Biochemist: The target is a LysR family transcriptional regulator from Bacteroidota, possibly just one domain of it: MSVKNRLWLTAGHYTFLGKGRVALLKAIEKHGSISGAARSMNMSYLKAWKLVESMNDMSEVPLVIRTSGGKGGGGSVLTDHGKKMIQLFEHLHQRCEKFLKTELKEFMGRTMN

The starting binder is an antibody Fv: VH: QVQLVQSGAEVKKPGSSVKVSCKASGGSIRFSAVSWVRQAPGQGLEWMGWIRVKFDSTNYAQKFQGRVIITADESSNTAYMELNSLKSEDTAVYYCAKTERRYTPSGYYERPGYLTIWGQGTMVTVSS VL: DIVLTQTPLSLPVSLGDQASISCRSSQSLLDFFDTQRLHWYLQKPGQSPKLLIYKASNRESGVPDRFSGSGSGTDFTLKISRVEAEDLGVYFCSQSNFWSTATFGAGTKLELK

A model of the two together, with the target as the first chain:
């Protein structure tokens, strides 16, 4: 038996970070642009751009910035803050899964006899 | 420059509620976090809670959870703090204070958690 | 909850003295982004508090360079190299967590002997 969970961080009714948004951030880092990231995820450019703007608005420091001198939607990179937010989300998710697996094992041991 | 002007002093009876307003001028509160901080006579500062206005996202200090309601109205550029079930120990000056977005030398803006702009304070007296 | 302990609670000085105020946190204030989330405010008699130092050591605009902040983790210090009359009042340390609550220390009253 195993346990799975879904994790997301919110502000009010808005999603700040979740698995999909972190995947978008990783895709931006890999492809060097929002447009390249969107294509790699079969996502429209407008949706990807709005997600980036939403995440930046909810963050103390922008997660994604433009590189100077690029064409229109030119180059985009993660800030150091953005890279650390990915690490934070993944670490938190991993710790949640570990905790749930431990609790399930303990609970099942008690209730089985 | 952004300024915060609070509503006037109030005298309340125990068991009643108070709602203090905090109107901003010189800039929108939409992208701000607005905190409420109180100070009983001769005492220190006590953080009550905050609202991130754009997201209607609130956090309250555990002491005030269930008694405080912080709201904002973007159209009037005003934040509000309502404290219910007032007691004599709630007699204090109530401040609103906000963060301000600032441009860093690195070329990125930040939304700091520290309070750069403070209202003038609102005295709330709770007496029988 | 994070508790901030300020010492001393009262600090009598003569003008021109050096003053030193301590703030100790019950938990480390170093966040995941390597930021010390400790701030200092001054409240002069009859006035609202005013920010002096943010993120442990950064002076707010318009704050004289005789004010300096230092420290990391759980132990922080505010120093005034030469106390002037306009420096009199109550000094508060404060911490904020991006994801939850904030707290203040009890305050240190800087007053003439």
């Amino acid at each position: 038996m195993s346990v799975k969970n879904r994790l997301w961080l919110t502000a009010g009714h808005y999603t700040f970070l979740g698995k999909g948004r972190v995947a978008l951030l990783k895709a931006i880092e890999k492809h060097g642009s929002i447009s390249g990231a969107a294509r790699s995820m079969n996502m429209s450019y407008l949706k990807a751009w709005k997600l980036v703007e939403s995440m930046n608005d909810m963050s103390e420091v922008p997660l994604v910035i433009r590189t100077s001198g690029g064409k229109g939607g030119g180059g985009s990179v993660l800030t150091d803050h953005g890279k650390k937010m990915i690490q934070l989300f993944e670490h938190l998710h991993q710790r949640c899964e570990k905790f749930l697996k431990t609790e399930l094992k303990e609970f099942m041991g008690r209730t089985m006899n | 420059q952004v300024q915060l002007v609070q509503s006037g002093a109030e005298v309340k009876k125990p068991g009643s509620s108070v709602k203090v307003s905090c109107k901003a001028s010189g800039g929108s509160i939409r992208f701000s976090a607005v905190s409420w901080v109180r100070q009983a006579p001769g005492q220190g500062l006590e953080w009550m809670g905050w609202i991130r206005v754009k997201f209607d996202s609130t956090n309250y200090a555990q002491k005030f959870q269930g008694r405080v309601i912080i709201t904002a109205d973007e159209s009037s550029n005003t934040a509000y703090m309502e404290l219910n079930s007032l007691k004599s120990e709630d007699t204090a000056v109530y401040y609103c204070a906000k963060t301000e977005r600032r441009y860093t030398p690195s070329g990125y803006y930040e939304r700091p958690g520290y309070l750069t702009i403070w209202g003038q304070g609102t005295m709330v007296t709770v007496s029988s | 909850d994070i508790v901030l302990t300020q010492t001393p609670l009262s600090l009598p000085v003569s003008l021109g003295d050096q003053a030193s105020i301590s703030c100790r946190s019950s938990q480390s204030l170093l966040d995941f982004f390597d930021t010390q989330r400790l701030h200092w405010y001054l409240q002069k008699p009859g006035q609202s508090p005013k920010l002096l130092i943010y993120k442990a050591s950064n002076r707010e605009s318009g704050v004289p360079d005789r004010f300096s902040g230092s420290g990391s983790g759980t132990d922080f210090t505010l120093k005034i190299s030469r106390v002037e009359a306009e420096d009199l009042g109550v000094y508060f340390c404060s911490q904020s967590n991006f994801w939850s609550t904030a707290t203040f220390g009890a305050g240190t009253k800087l007053e003439l002997k």

Where does it sit?

Structural biologist: The site includes a stretch from N56 to I65, with acidic D57 and E60, a strand and loop region from L9 to F16, and a helical face bearing H81, K84, M85, Q87 and L88. Target residues have no prefix, while H: and L: mark the antibody's heavy and light chains, each numbered sequentially. Every structure and every change in binding here is computed, and none has been checked by measurement.

Biochemist: The starting design is our incumbent. In CDR-H2, H:S57 lies against A11 and hydrogen-bonds to the G12 backbone. What does S to R at position H:57 do?

Structural biologist: It gives a predicted loss. Arginine makes no lasting target contact, and new contacts elsewhere, including L:K55 with E60, do not compensate. A small hydroxyl side chain probably fits beside this loop better than a long, charged one.

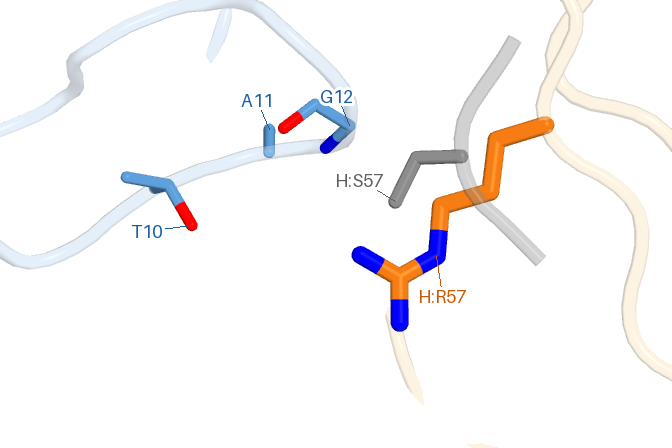
S to R at position H:57 beside T10, A11 and G12, with the old side chain gray, the new one orange and the target's residues blue. The close-ups each come from a single predicted structure, whose polar contacts are dashed; the text goes by what most predictions agree on, which may be fewer bonds.

Biochemist: H:R52 hydrogen-bonds to the M58 backbone. What about R to S at position H:52?

Structural biologist: Predicted binding is weaker. Serine seems too short to reach the target, and H:S57 also slips off A11, although L:W99 picks up a bond to the M58 backbone.

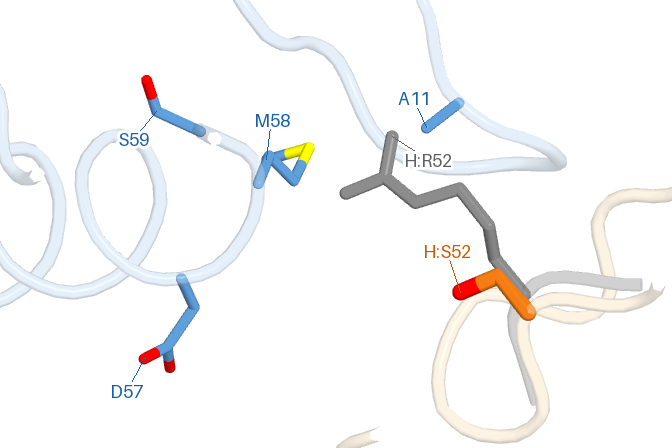
R to S at position H:52, with A11, D57, M58 and S59.

Biochemist: Now take Y to M at position H:109, R to G at position H:111 and F to Y at position L:32 together. H:Y109 rests on P62, and L:F32 on K84, Q87 and L88. H:R111 lies against D57, pairs with its charge and bonds to its backbone, while its own backbone bonds to that of E60.

Structural biologist: The predicted loss is large, and the complex cannot be placed reliably. Glycine removes a side chain and may loosen CDR-H3, but no single substitution can be blamed.

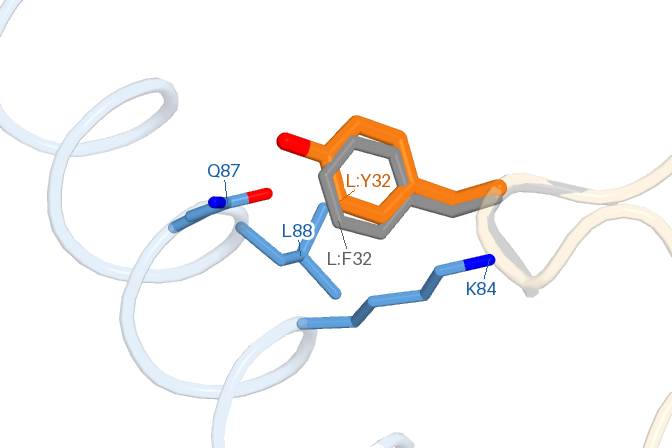
F to Y at position L:32, with K84, Q87 and L88.

Biochemist: L:F33 packs against H81, K84 and M85, L:R37 forms a salt bridge with E60, and L:F98 covers M58, S59 and E60. Suppose we combine F to T at position L:33, R to H at position L:37 and F to L at position L:98?

Structural biologist: That design is expected to be a much weaker binder, with no trustworthy arrangement on the target. Shrinking both aromatics while giving up a positive charge plausibly removes too much at once.

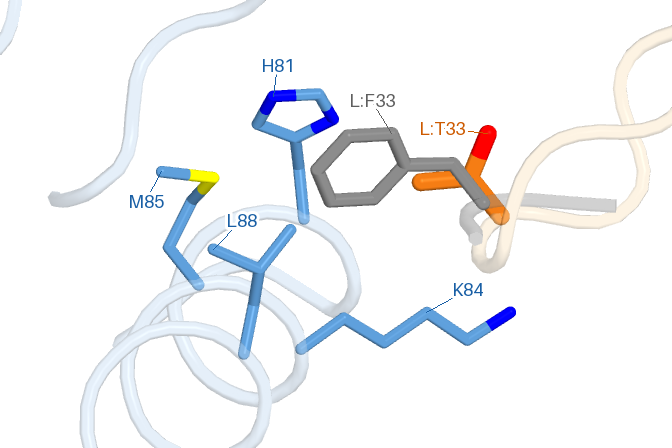
F to T at position L:33, overlaid on the earlier design's pose, with H81, K84, M85 and L88.

Biochemist: Back to the arginine that bonds to the M58 backbone: R to T at position H:52?

Structural biologist: The predicted effect is negative. Threonine holds no steady contact, and the packing of H:S57 on A11, H:Y108 on T79 and L:F98 on S59 disappears. Both short hydroxyl residues fall behind, which suggests arginine's reach matters.

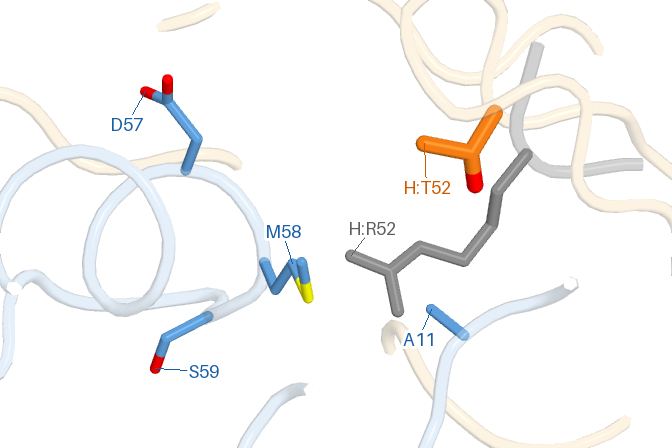
R to T at position H:52, with A11, D57, M58 and S59.

Biochemist: H:Y108 sits on P62, I65 and T79, L:F33 on the H81 helix, and L:R37 pairs with E60. How about Y to M at position H:108, F to H at position L:33 and R to E at position L:37?

Structural biologist: The combination is computed to be strongly unfavorable, and its position on the target is uncertain. Glutamate at L:37 would face E60 with a like charge, a reasonable suspect, though it is not tested alone.

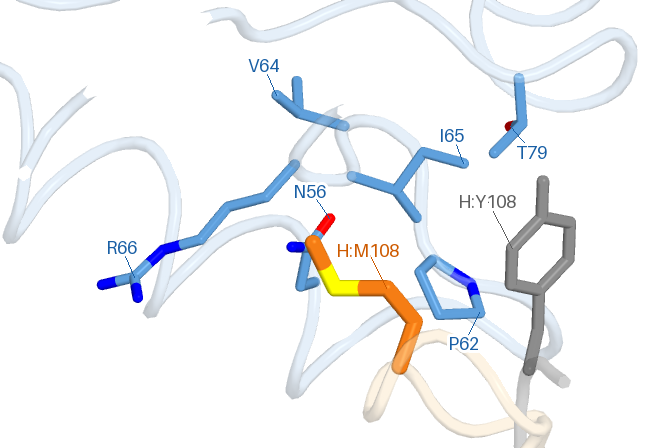
Y to M at position H:108, overlaid on the earlier design's pose, with N56, P62, V64, I65, R66 and T79.

Biochemist: In CDR-L3, L:W99 packs against F16 and M85. What happens with W to V at position L:99?

Structural biologist: Predicted binding is far weaker, and no dependable pose emerges. This substitution stands alone, so the tryptophan looks like an anchor. Valine is hydrophobic too, but presumably cannot cover the surface that the broad indole ring does.

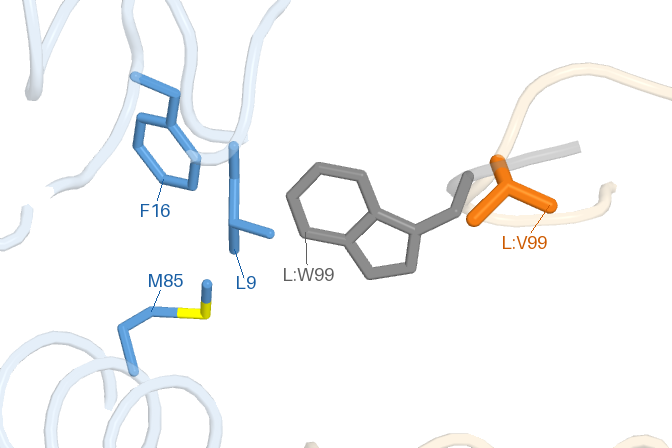
W to V at position L:99, with L9, F16 and M85.

Biochemist: And Y to F at position H:109, where the tyrosine rests on P62?

Structural biologist: Predicted binding is essentially unchanged, so the incumbent stays. Phenylalanine only grazes P62, while L:W99 gains a bond to the M58 backbone. The hydroxyl appears dispensable.

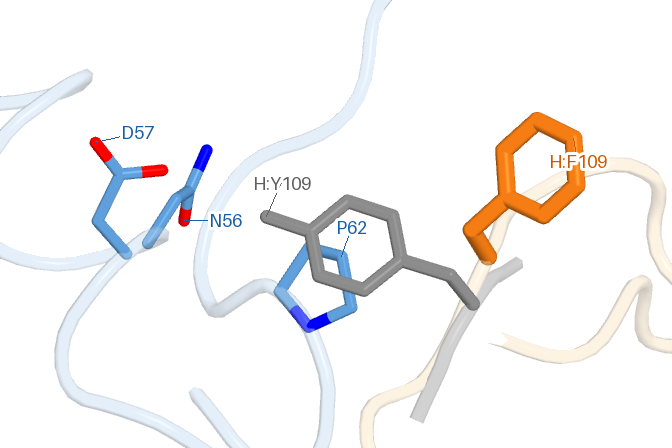
Y to F at position H:109, with N56, D57 and P62.

Biochemist: H:R111 has its salt bridge, packing and hydrogen bond with D57, plus the backbone bond to E60. What about R to N at position H:111?

Structural biologist: That brings a predicted gain and becomes the incumbent. Asparagine keeps the E60 backbone bond and adds one to the S59 backbone. H:R101 now pairs with D57 and L:K55 with E60, though H:Y108 leaves T79. The compact amide may suit the exposed backbone while letting another arginine serve D57.

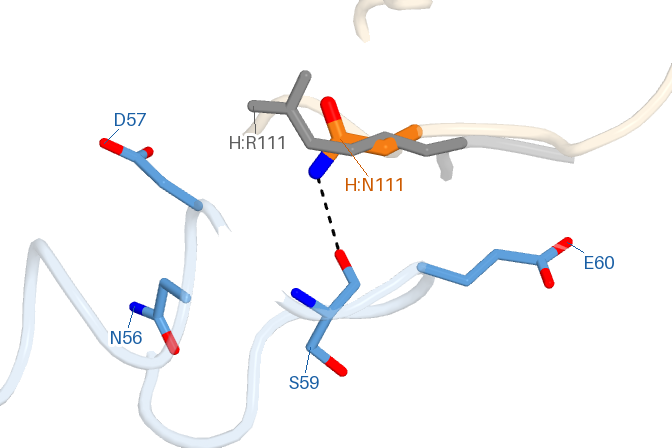
R to N at position H:111, with N56, D57, S59 and E60.

Biochemist: On that background, consider S to Q at position H:106, G to A at position H:113 and E to Y at position L:60. H:G113 just brushes the target's E60, and the others have no steady contact.

Structural biologist: The predicted effect is positive, and all three pass into the new incumbent. Alanine still only brushes E60 and the others remain off the target, so contacts do not explain it. Alanine might steady the loop, or losing a glutamate might help near an acidic site, but their contributions cannot be separated.

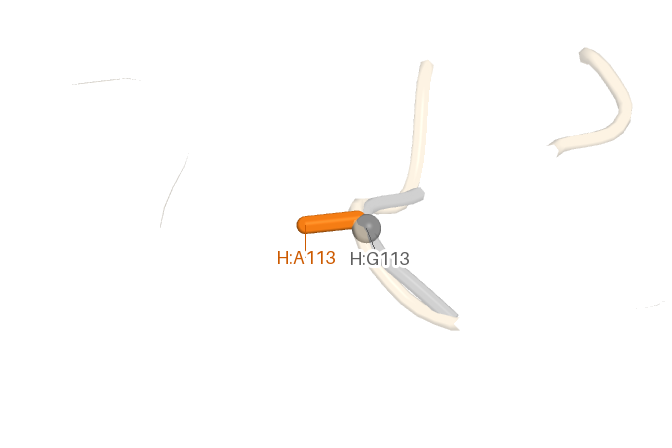
G to A at position H:113, with no target residue close enough to draw.

Biochemist: H:N111 bonds to the backbone at S59 and E60, L:F33 packs against H81, K84 and M85, and L:D34 pairs with K84. What of N to V at position H:111, F to Y at position L:33 and D to N at position L:34?

Structural biologist: Together they give a large predicted loss. Valine retains only the E60 backbone bond, tyrosine packs only against H81, and the neutral L:N34 hardly reaches K84. H:F55 also loses A11. The cost is probably shared between thinner packing and missing polar contacts.

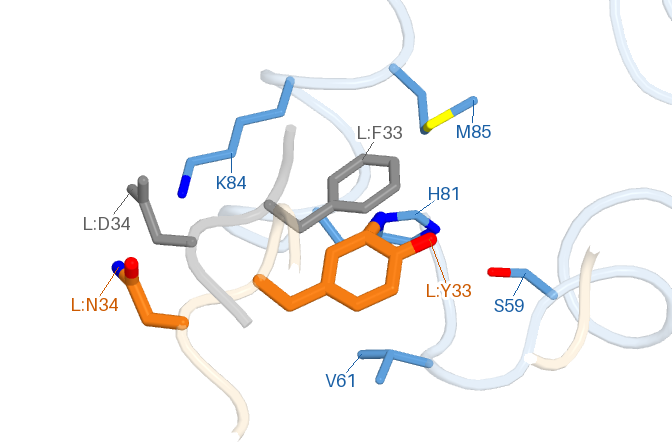
F to Y at position L:33 and D to N at position L:34, with S59, V61, H81, K84 and M85.

Biochemist: In the incumbent, H:N111 holds S59 and E60, L:F32 lies on K84 and L88, and L:K55 pairs with E60. How does N to Y at position H:111 fare with F to D at position L:32 and K to Y at position L:55?

Structural biologist: It is expected to be a far weaker binder, and the modelled complex is too uncertain to read contacts from. Crowding at H:111, a charge beside L88 and the loss of a partner for E60 are all possible causes.

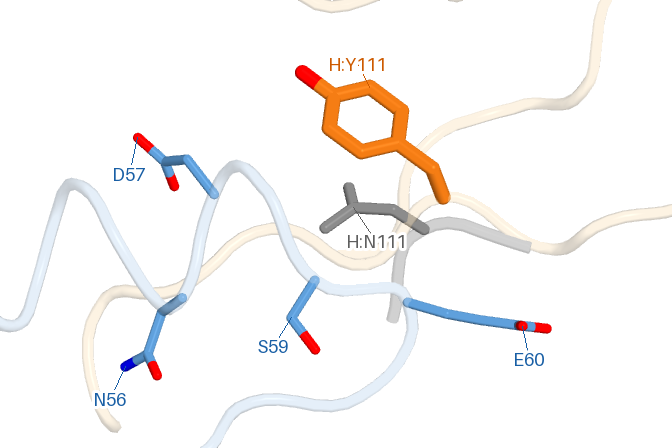
N to Y at position H:111, overlaid on the earlier design's pose, with N56, D57, S59 and E60.

Biochemist: H:Y108 now packs against P62 and I65. What does Y to N at position H:108 do?

Structural biologist: The predicted effect is about neutral, and the incumbent keeps its tyrosine. Asparagine stays on I65 and bonds to the R66 backbone. H:Y109 gains packing on N56 and D57, and H:N111 a bond to the D57 backbone, but H:R52 and H:S57 lose their backbone bonds. The trade seems to balance.

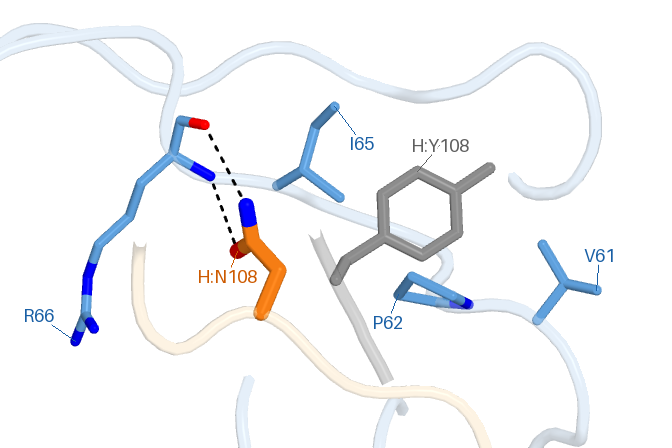
Y to N at position H:108, with V61, P62, I65 and R66.

Biochemist: H:F55 sits among A11, Y14, D57 and M58. What about F to R at position H:55?

Structural biologist: This is computed to be unfavorable. The binder shifts, with arginine lying against S54 and forming a salt bridge to D57, and H:K54 pairing with E53. Meanwhile H:R52 loses M58, and H:S57 loses A11 and G12. New charge pairs apparently cannot replace a ring seating CDR-H2 on a largely nonpolar patch.

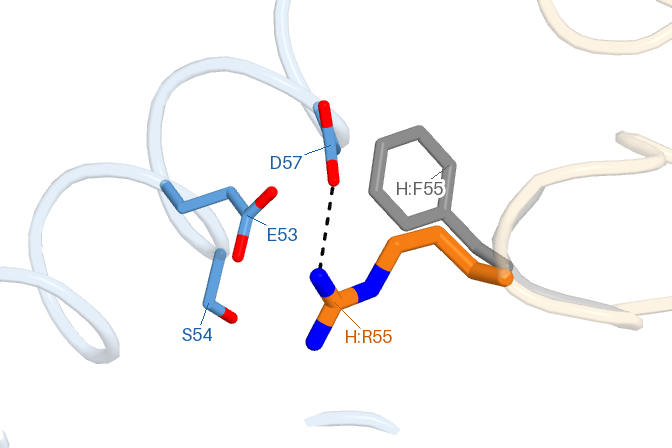
F to R at position H:55, with the old binder overlaid on the new pose, beside E53, S54 and D57.

Biochemist: H:L115, in CDR-H3, has no steady target contact. And L to F at position H:115?

Structural biologist: Predicted binding is stronger, making this the incumbent. Phenylalanine also stays off the target, but H:N111 gains a bond to the D57 backbone. The larger ring may support the loop from behind, though that is only an inference.

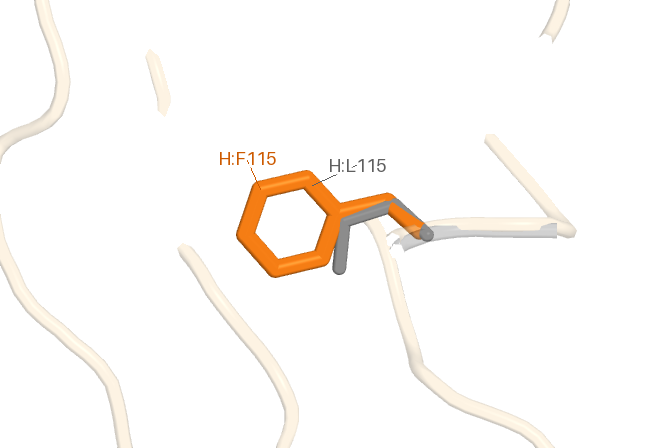
L to F at position H:115, with no target residue close enough to draw.

Biochemist: Which design is best overall?

Structural biologist: That one. It carries Q at H:106, N at H:111, A at H:113, F at H:115 and Y at L:60. Its interface is modelled with confidence, and it is expected to be a much stronger binder than the start: VH: QVQLVQSGAEVKKPGSSVKVSCKASGGSIRFSAVSWVRQAPGQGLEWMGWIRVKFDSTNYAQKFQGRVIITADESSNTAYMELNSLKSEDTAVYYCAKTERRYTPQGYYENPAYFTIWGQGTMVTVSS VL: DIVLTQTPLSLPVSLGDQASISCRSSQSLLDFFDTQRLHWYLQKPGQSPKLLIYKASNRYSGVPDRFSGSGSGTDFTLKISRVEAEDLGVYFCSQSNFWSTATFGAGTKLELK

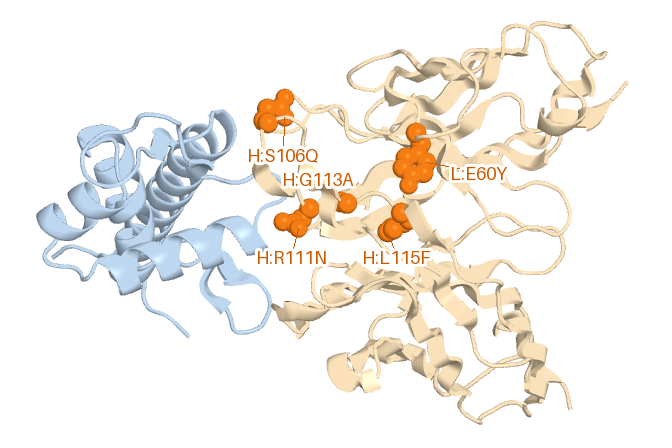
The whole final complex, with the target pale blue, the binder pale orange and the side chains that differ from the start as orange spheres.

Biochemist: So what does this target want from a binder?

Structural biologist: The predictions favor aromatic rings on its nonpolar patches: L:W99 against L9 and F16, and H:F55 among A11, Y14 and M58. L:F32 and L:F33 cover the K84 helix and L:F98 lies on E60, although these are changed only in combinations.

They also favor hydrogen bonds to the target's backbone, from a long arginine at H:52, a small serine at H:57 and an asparagine at H:111. Complementary charges surround these, with H:K54 and H:R101 at D57, L:R37 at E60 and L:D34 at K84. H:108 tolerates asparagine and H:109 phenylalanine, and positions without direct contact, such as H:115, are worth exploring.

The predictions argue against shrinking L:W99, shortening H:R52, putting arginine at H:55 or H:57, and replacing several contact residues at once.